# Antibody variants against a DUF4367 domain-containing protein

Target, a DUF4367 domain-containing protein: IEMQLTYQMDGEPLEQLPNGYSDHYVPDGFERDYERGYDNEISFLHAYVDANDKSIFYYVDCSVIQDYGQIETFDNEHTVYERIKVGTADATLGTNNSGGRTGYVLVWEKDGISHTIIGKISREELLRIAESIS

Starting Fv, numbered sequentially along each chain: VH: EVQLVQSGAEVKKPGESLKISCKGSGYTDDNYYTGWVRQMPGKGLEWMGIIIPGFSFTRYSPSFQGQVTISADKSITTAYLQWSSLKASDTAMYYCARNRFLIGLDYWGQGTLVTVSS VL: DIVMTQTPLSSPVTLGQPASISCRSSQSLLNREGKNVLSWLQQRPGQPPRLLIYDASNRFSGVPDRFSGSGAGTDFTLKISRVEAEDVGVYYCMQAIRLPFTFGGGTKVEIK

Folding the sequences together gives this model.
């Protein structure tokens, strides 16, 4: 079963991300990988890798919600999902324990912006990254 | 040093399923991306989608959403492109490429020719 | 989607002479970090594409210096300063500033 993002038109869509909109907290030991990702006025994907183990990474993906739908698919065979909060926003947290290191995916929508964080970082660090996005 | 090796050419009939593969080498970690590109006979290039290994996270071009499945097996550094029911219009060359968003598609596989004839 | 328009569709060139290929995007390719996220690909006959230029003007590893890219925003140019026989093929521009990535329609370079 796939988790899908559905765009809802409850007001006017944003023309661009707010000025300076980004993640503002990076866990110790992670470095930004500029060879992975993109960053423009309507979306960004910022990728980070552990300085000592390149198999450990996470990324932050934010996009202005568009008039058309976009479907993102997430593995549900090895991932358990639950509903949580990021600040006041409803969010979905997926937990994947099938590898040697627990991975998470966190997805929420707020103020016309979709947010996704995926990575092999602790749940606590994941939430701290999520709460830093502004 | 980075190489992408695709599975061999396929000749299929409409309605059959197919899964083609793209095996990468020369990577030392699982923070790579794989993109898929279609080239119809005599035509240009069309980006189909990407997968980020380890999380089965995919993003599709709207033109291909629901038409194909992109997947990966990180343990063997292999990405897949799959059809549940081929159509004659799926006849094309299919490339995988390593996807670096700010750089683009920097290393390409040799291509897999898929021929679907009724 | 960002539409990428290439001109000319075909560029017959005398060996040793320059070639110039234009790519125009329907939206600016300039990102918030000040980079123009535009690449140029070469596809020789019977071969997969290969990357020539990224960020509008940076040559990828192993690409001869006779290839150069320029431009900003919505207008980009690939130049081959002295065309060689091995440069025959189709050239594509590609934007990677936002999904879905899109390609220009291609420009065929051939020796006349």
């Amino acid at each position: 079963i796939e988790m899908q993002l559905t765009y809802q038109m409850d007001g006017e869509p944003l023309e661009q991300l707010p000025n300076g909109y980004s993640d503002h907290y990076v866990p110790d030991g992670f470095e930004r990988d500029y060879e992975r990702g993109y960053d423009n006025e309507i979306s960004f994907l910022h990728a980070y890798v552990d300085a000592n183990d390149k198999s450990i990474f996470y990324y932050v993906d934010c996009s202005v919600i568009q008039d058309y739908g976009q479907i993102e698919t997430f593995d549900n065979e090895h991932t358990v999902y639950e509903r949580i909060k990021v600040g006041t926003a409803d969010a979905t947290l997926g937990t994947n324990n099938s590898g040697g290191r627990t991975g998470y995916v966190l997805v929420w929508e707020k103020d016309g912006i979709s947010h996704t964080i995926i990575g092999k970082i602790s749940r606590e660090e994941l939430l701290r990254i999520a709460e830093s996005i502004s | 040093e980075v190489q992408l090796v695709q599975s061999g050419a396929e000749v299929k009939k409409p309605g059959e399923s197919l899964k083609i593969s793209c095996k990468g080498s020369g990577y030392t970690d699982d923070n790579y991306y794989t993109g898929w590109v279609r080239q119809m006979p005599g035509k240009g290039l069309e980006w189909m989608g990407i997968i980020i290994p380890g999380f089965s996270f995919t993003r599709y071009s709207p033109s291909f959403q629901g038409q194909v499945t992109i997947s990966a097996d990180k343990s063997i550094t292999t990405a897949y492109l799959q059809w549940s029911s081929l159509k004659a219009s799926d006849t094309a060359m299919y490339y995988c490429a390593r996807n670096r968003f700010l750089i683009g598609l920097d290393y390409w596989g040799q291509g897999t020719l898929v021929t679907v004839s009724s | 989607d960002i539409v990428m328009t290439q001109t000319p569709l075909s560029s017959p060139v005398t060996l040793g002479q320059p070639a110039s290929i234009s790519c125009r995007s329907s939206q600016s390719l300039l990102n918030r970090e000040g980079k123009n996220v535009l690449s140029w690909l070469q596809q020789r006959p019977g071969q997969p594409p290969r990357l020539l230029i990224y960020d509008a003007s940076n040559r990828f590893s192993g690409v001869p210096d006779r290839f150069s890219g320029s431009g900003a925003g919505t207008d980009f140019t690939l130049k081959i300063s002295r065309v060689e026989a091995e440069d025959v093929g189709v050239y594509y521009c590609m934007q990677a500033i936002r999904l879905p990535f899109t390609f220009g329609g291609g420009t065929k370079v051939e020796i006349k």

All structures and outcomes here come from comparing computed models, not from measurement.

## 1. Heavy 52 and 57

Change heavy isoleucine 52 to leucine and heavy phenylalanine 57 to tyrosine, and the antibody ends up a far stronger predicted binder. Leu52 keeps target Tyr59 and also reaches Ile118. Tyr57 retains the ring's packing and adds hydrogen bonds to target Asp61 and Glu72, plausible partners for a hydroxyl. Both mutations carry forward.

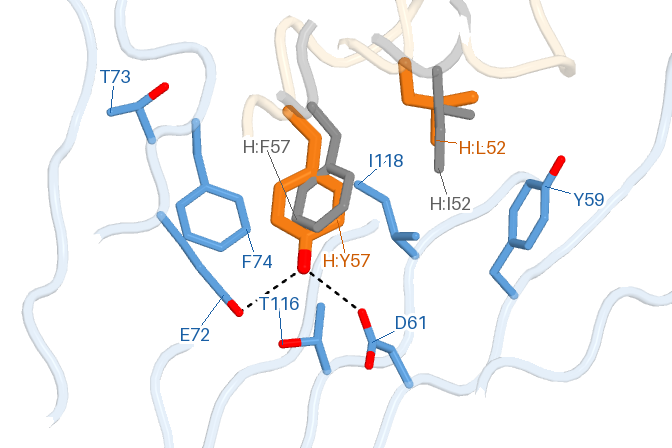
Heavy Leu52 and Tyr57 (orange) replace the old side chains (gray) near target Tyr59, Asp61, Glu72 and Ile118 (blue). Here and below, any dashes link polar atoms that lie close in one sampled model; the text follows the consensus of the predictions, so the two can differ.

## 2. Heavy 30 and 59

The variant taking heavy aspartate 30 to lysine and heavy arginine 59 to tyrosine is predicted to bind far less avidly than the best design so far. Its placement is uncertain, but the likely cost is salt bridges: Asp30 pairs with target Lys120, and Arg59 with target Asp61 and Glu72.

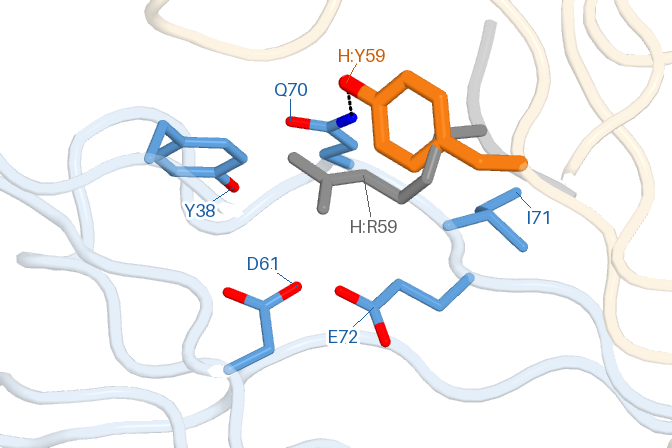
Heavy arginine 59 to tyrosine, with target Tyr38, Asp61 and Glu72.

## 3. Heavy 32 and 55

On mutating heavy tyrosine 32 to phenylalanine and heavy phenylalanine 55 to tyrosine, the modelled interaction suffers badly. Position 32 now only grazes target Arg36, while position 55 loses target Gly103, Tyr104 and a backbone hydrogen bond to Asp75. That surface may have no room for an extra hydroxyl.

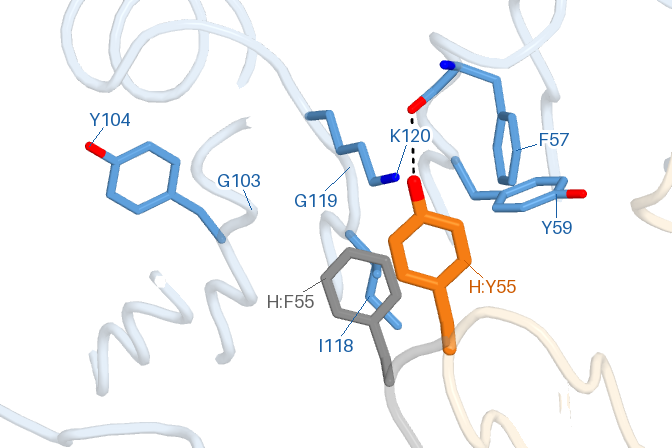
Heavy phenylalanine 55 to tyrosine, with target Phe57, Gly103, Tyr104 and Ile118.

## 4. Heavy 57 and light 33

With heavy tyrosine 57 to leucine and light glutamate 33 to histidine, we should expect much weaker binding. No reliable complex emerges. Leucine cannot supply the tyrosine's hydrogen bonds to target Asp61 and Glu72, and histidine would give up the salt bridge to target Arg32, so either could be responsible.

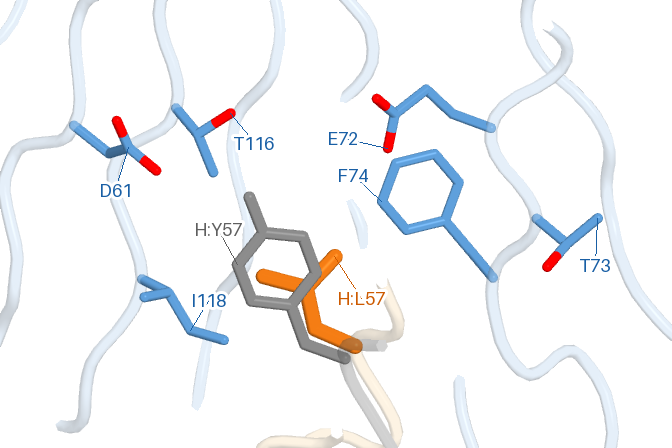
Heavy tyrosine 57 to leucine, with target Asp61, Glu72 and Phe74.

## 5. Heavy 58 and light 97

Following heavy threonine 58 to isoleucine and light isoleucine 97 to valine, predicted affinity decreases. Thr58 bonds to target Thr73 through both backbone and side chain, whereas isoleucine, lacking a hydroxyl, holds no lasting contact. The shorter light Val97 keeps its backbone hydrogen bond to target Asn40 but stops packing against it.

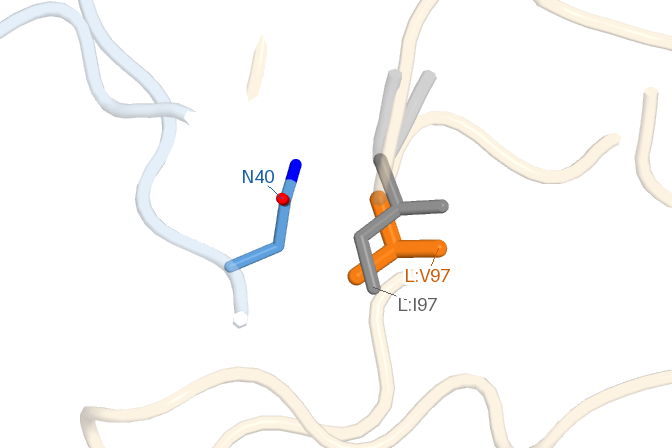
Light isoleucine 97 to valine, with target Asn40.

## 6. Heavy 52 and 55

Change heavy leucine 52 to isoleucine and heavy phenylalanine 55 to arginine, and the antibody becomes a far weaker predicted binder, with no dependable orientation. The starting design accommodates Ile52, so suspicion falls on arginine, which would bring a charge against hydrophobic target Phe57 and Ile118.

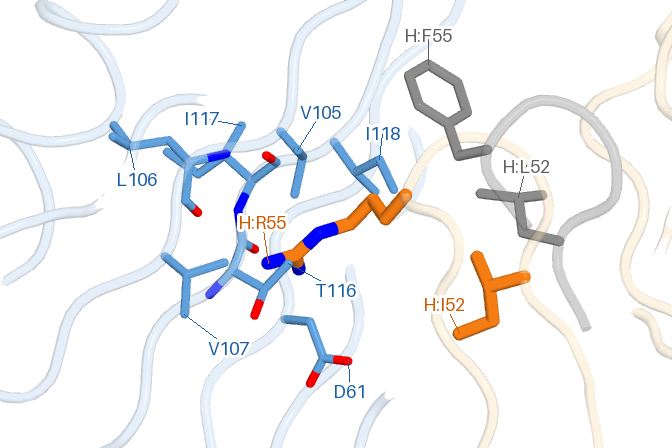
Heavy Ile52 and Arg55, overlaid on the earlier design's pose, with target Asp61, Thr116 and Ile118.

## 7. Heavy 31 and light 31

The variant combining heavy asparagine 31 to methionine with light asparagine 31 to phenylalanine is expected to bind much less avidly. Heavy Met31 gains packing but forfeits hydrogen bonds to target Arg36 and the Lys54 backbone. Light Phe31 adds target Tyr38 to its Asp39 contact. The added hydrophobic surface apparently fails to repay the polar losses.

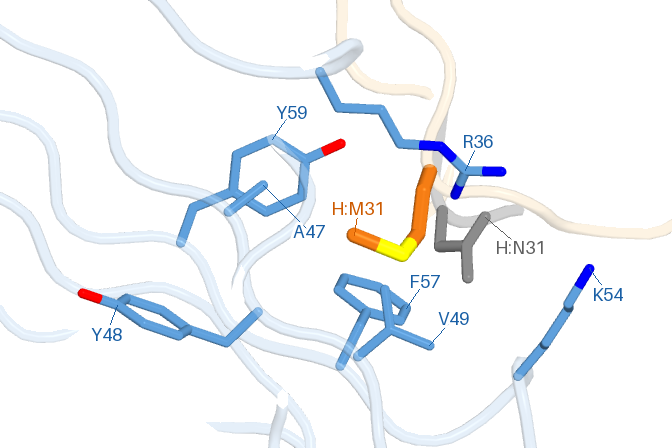
Heavy asparagine 31 to methionine, with target Arg36, Lys54, Phe57 and Tyr59.

## 8. Heavy 56 and 101

After heavy serine 56 to proline and heavy phenylalanine 101 to histidine, the computed interaction suffers severely, and the geometry is too uncertain to read. Proline may distort CDR-H2 where serine lies against target Asp75. Histidine is a more polar substitute for the ring covering target Gly37, Tyr38 and Leu45.

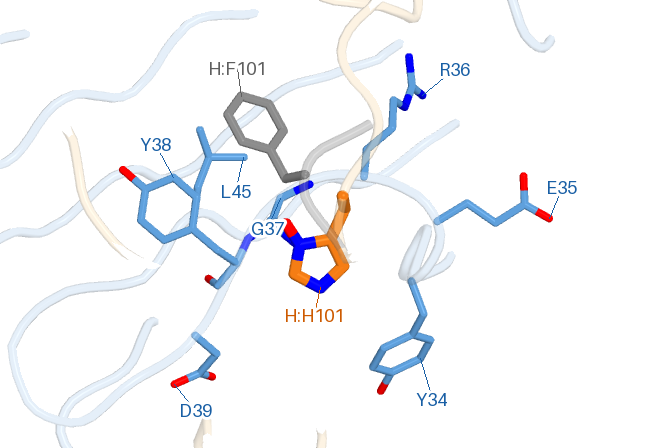
Heavy phenylalanine 101 to histidine, with target Gly37, Tyr38 and Leu45.

## 9. Heavy 33 and light 97

With heavy tyrosine 33 to phenylalanine and light isoleucine 97 to valine, the antibody is predicted to bind more avidly, and both mutations are kept. The local contacts do not explain why: Phe33 still meets target Leu45 and Tyr59, and Val97 again loses packing against target Asn40.

Elsewhere, heavy Gln65 gains hydrogen bonds to the target backbone at Gly69 and Ile71, though heavy Tyr57 loses its bond to target Glu72. Valine's presence here suggests that heavy Ile58 is the liability in variant 5.

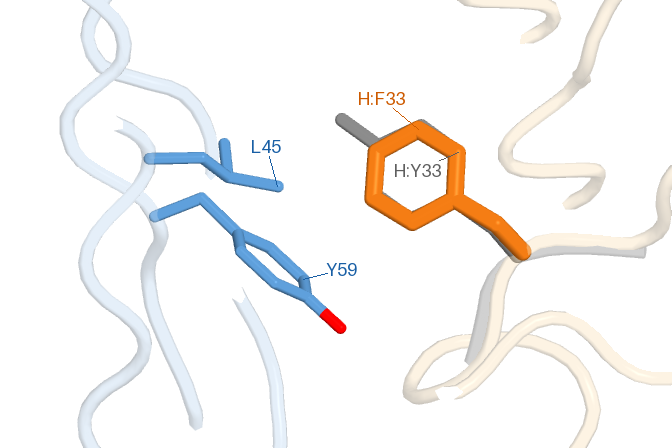
Heavy tyrosine 33 to phenylalanine, with target Leu45 and Tyr59.

## 10. Light 31 and 99

Following light asparagine 31 to phenylalanine and light leucine 99 to valine, computed affinity falls far below that of the best design so far. Phe31 presses against target Tyr38 and Asp39, while the shorter Val99 hardly reaches Tyr38. Light Arg32 loses hydrogen bonds to the target backbone at Tyr21 and Asp39, perhaps displaced by the neighbouring ring.

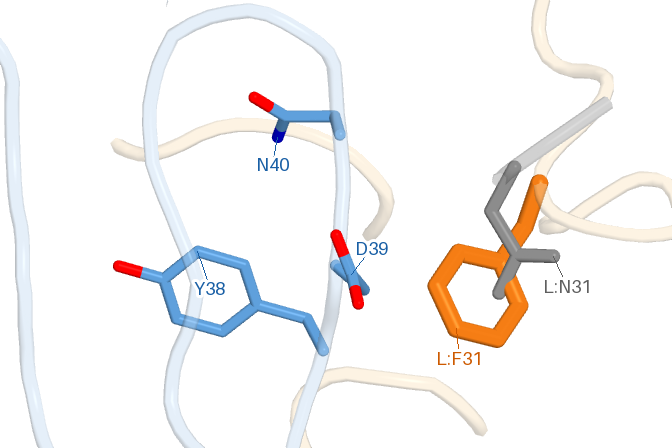
Light asparagine 31 to phenylalanine, with target Tyr38, Asp39 and Asn40.

## 11. Heavy 102 and 103

Change heavy leucine 102 to arginine and heavy isoleucine 103 to lysine, and the antibody ends up a stronger predicted binder. Both positions still lie against target Glu35, and positive side chains plausibly suit this acidic loop better than hydrophobic ones.

Arg102 adds a hydrogen bond to the backbone of target Tyr34, and Lys103 forms a salt bridge and a backbone hydrogen bond with target Glu35. Heavy Arg100 switches its own bridge from target Glu35 to Asp33. Both mutations carry forward.

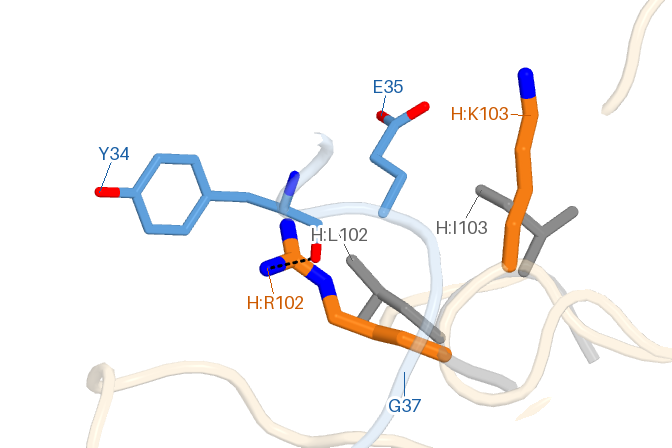
Heavy leucine 102 to arginine and isoleucine 103 to lysine, with target Tyr34, Glu35 and Gly37.

## 12. Heavy 31 and 52

The variant taking heavy asparagine 31 to glutamate and heavy leucine 52 to histidine is expected to bind less avidly than the best design so far. Glutamate, lacking the amide donor, loses the bond to the backbone of target Lys54 and no longer touches target Phe57. His52 contacts target Phe57 as well as Tyr59, but may be too polar there.

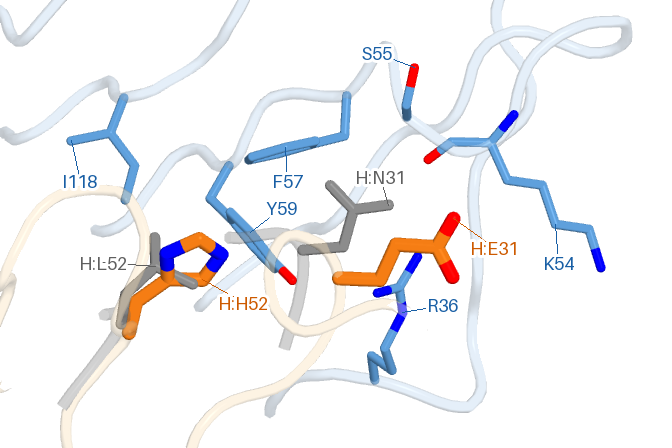
The new heavy Glu31 and His52, with target Lys54, Phe57 and Tyr59.

## 13. Heavy 100 and light 99

On mutating heavy arginine 100 to glutamine and light leucine 99 to tyrosine, the modelled interaction is essentially unaffected, and neither is kept. Gln100 gives up the bridge to target Asp33, but removes a like charge near target Arg36 and bonds to the Gly37 backbone. Tyr99 leaves target Tyr38, which light Phe101 picks up. These exchanges may cancel.

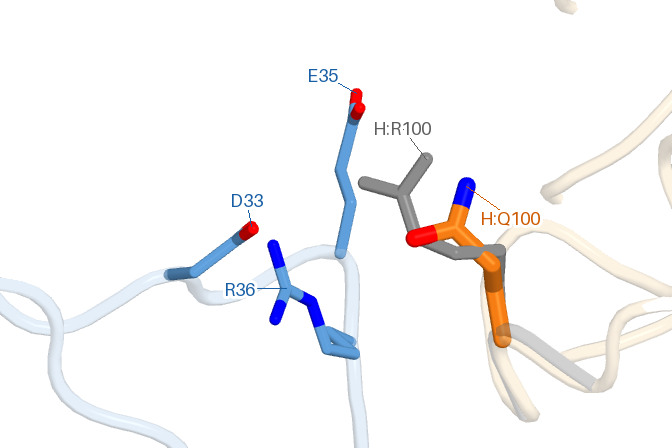
Heavy arginine 100 to glutamine, with target Asp33, Glu35 and Arg36.

## 14. Heavy 101 and light 97

With heavy phenylalanine 101 to leucine and light valine 97 to alanine, the prediction is for weaker binding. The immediate contacts offer little explanation, since Leu101 retains target Gly37, Tyr38 and Leu45, and Ala97 keeps its bond to target Asn40. Smaller side chains may simply fit less snugly.

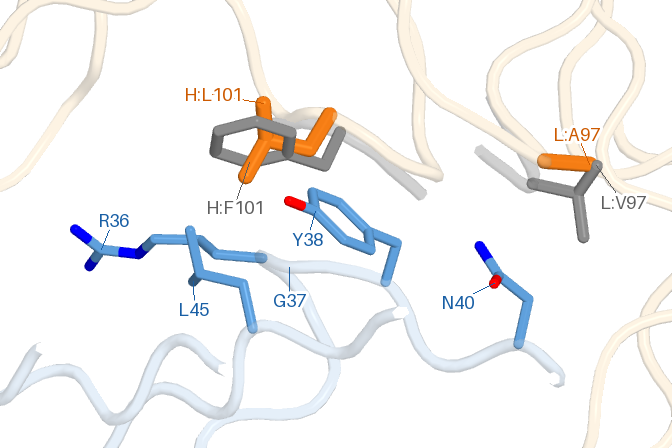
The new heavy Leu101 and light Ala97, with target Gly37, Tyr38, Asn40 and Leu45.

## What the target wants

Variant 11 is the best overall, predicted to bind far better than the start. It carries heavy Phe33, Leu52, Tyr57, Arg102 and Lys103, plus light Val97.

Its sequence: VH: EVQLVQSGAEVKKPGESLKISCKGSGYTDDNYFTGWVRQMPGKGLEWMGIILPGFSYTRYSPSFQGQVTISADKSITTAYLQWSSLKASDTAMYYCARNRFRKGLDYWGQGTLVTVSS VL: DIVMTQTPLSSPVTLGQPASISCRSSQSLLNREGKNVLSWLQQRPGQPPRLLIYDASNRFSGVPDRFSGSGAGTDFTLKISRVEAEDVGVYYCMQAVRLPFTFGGGTKVEIK

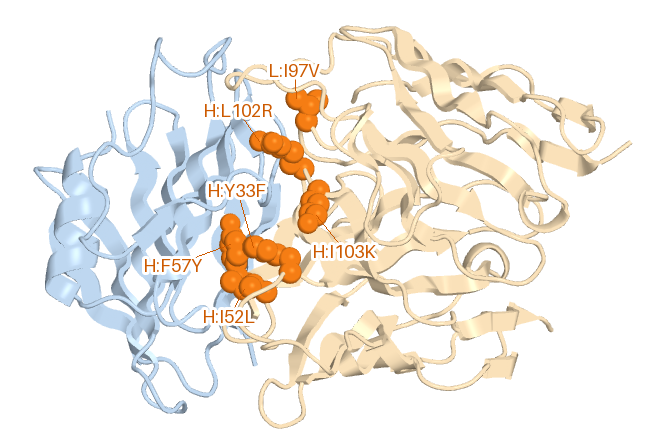
The final complex, with the target pale blue, the antibody pale orange and side chains that differ from the start as orange spheres.

Because the mutations come in pairs, individual preferences are inferences. In CDR-H2, the predictions favor hydrophobic heavy Leu52 and Phe55 against target Phe57, Tyr59 and Ile118, with heavy Thr58 bonding to target Thr73. Heavy Tyr57 and Arg59 offer a hydroxyl and a positive charge to target Asp61 and Glu72.

In CDR-H3, they favor phenylalanine at heavy 101 and basic side chains at 102 and 103 beside target Glu35. In CDR-H1, they favor acidic Asp30 facing target Lys120 and the small amide of Asn31. Light Arg32 holds target Asp39 and Asn40.

The models argue against added polarity at heavy 55, larger residues at position 31 of either chain, and aliphatic replacements for heavy Tyr57, Thr58 or Phe101.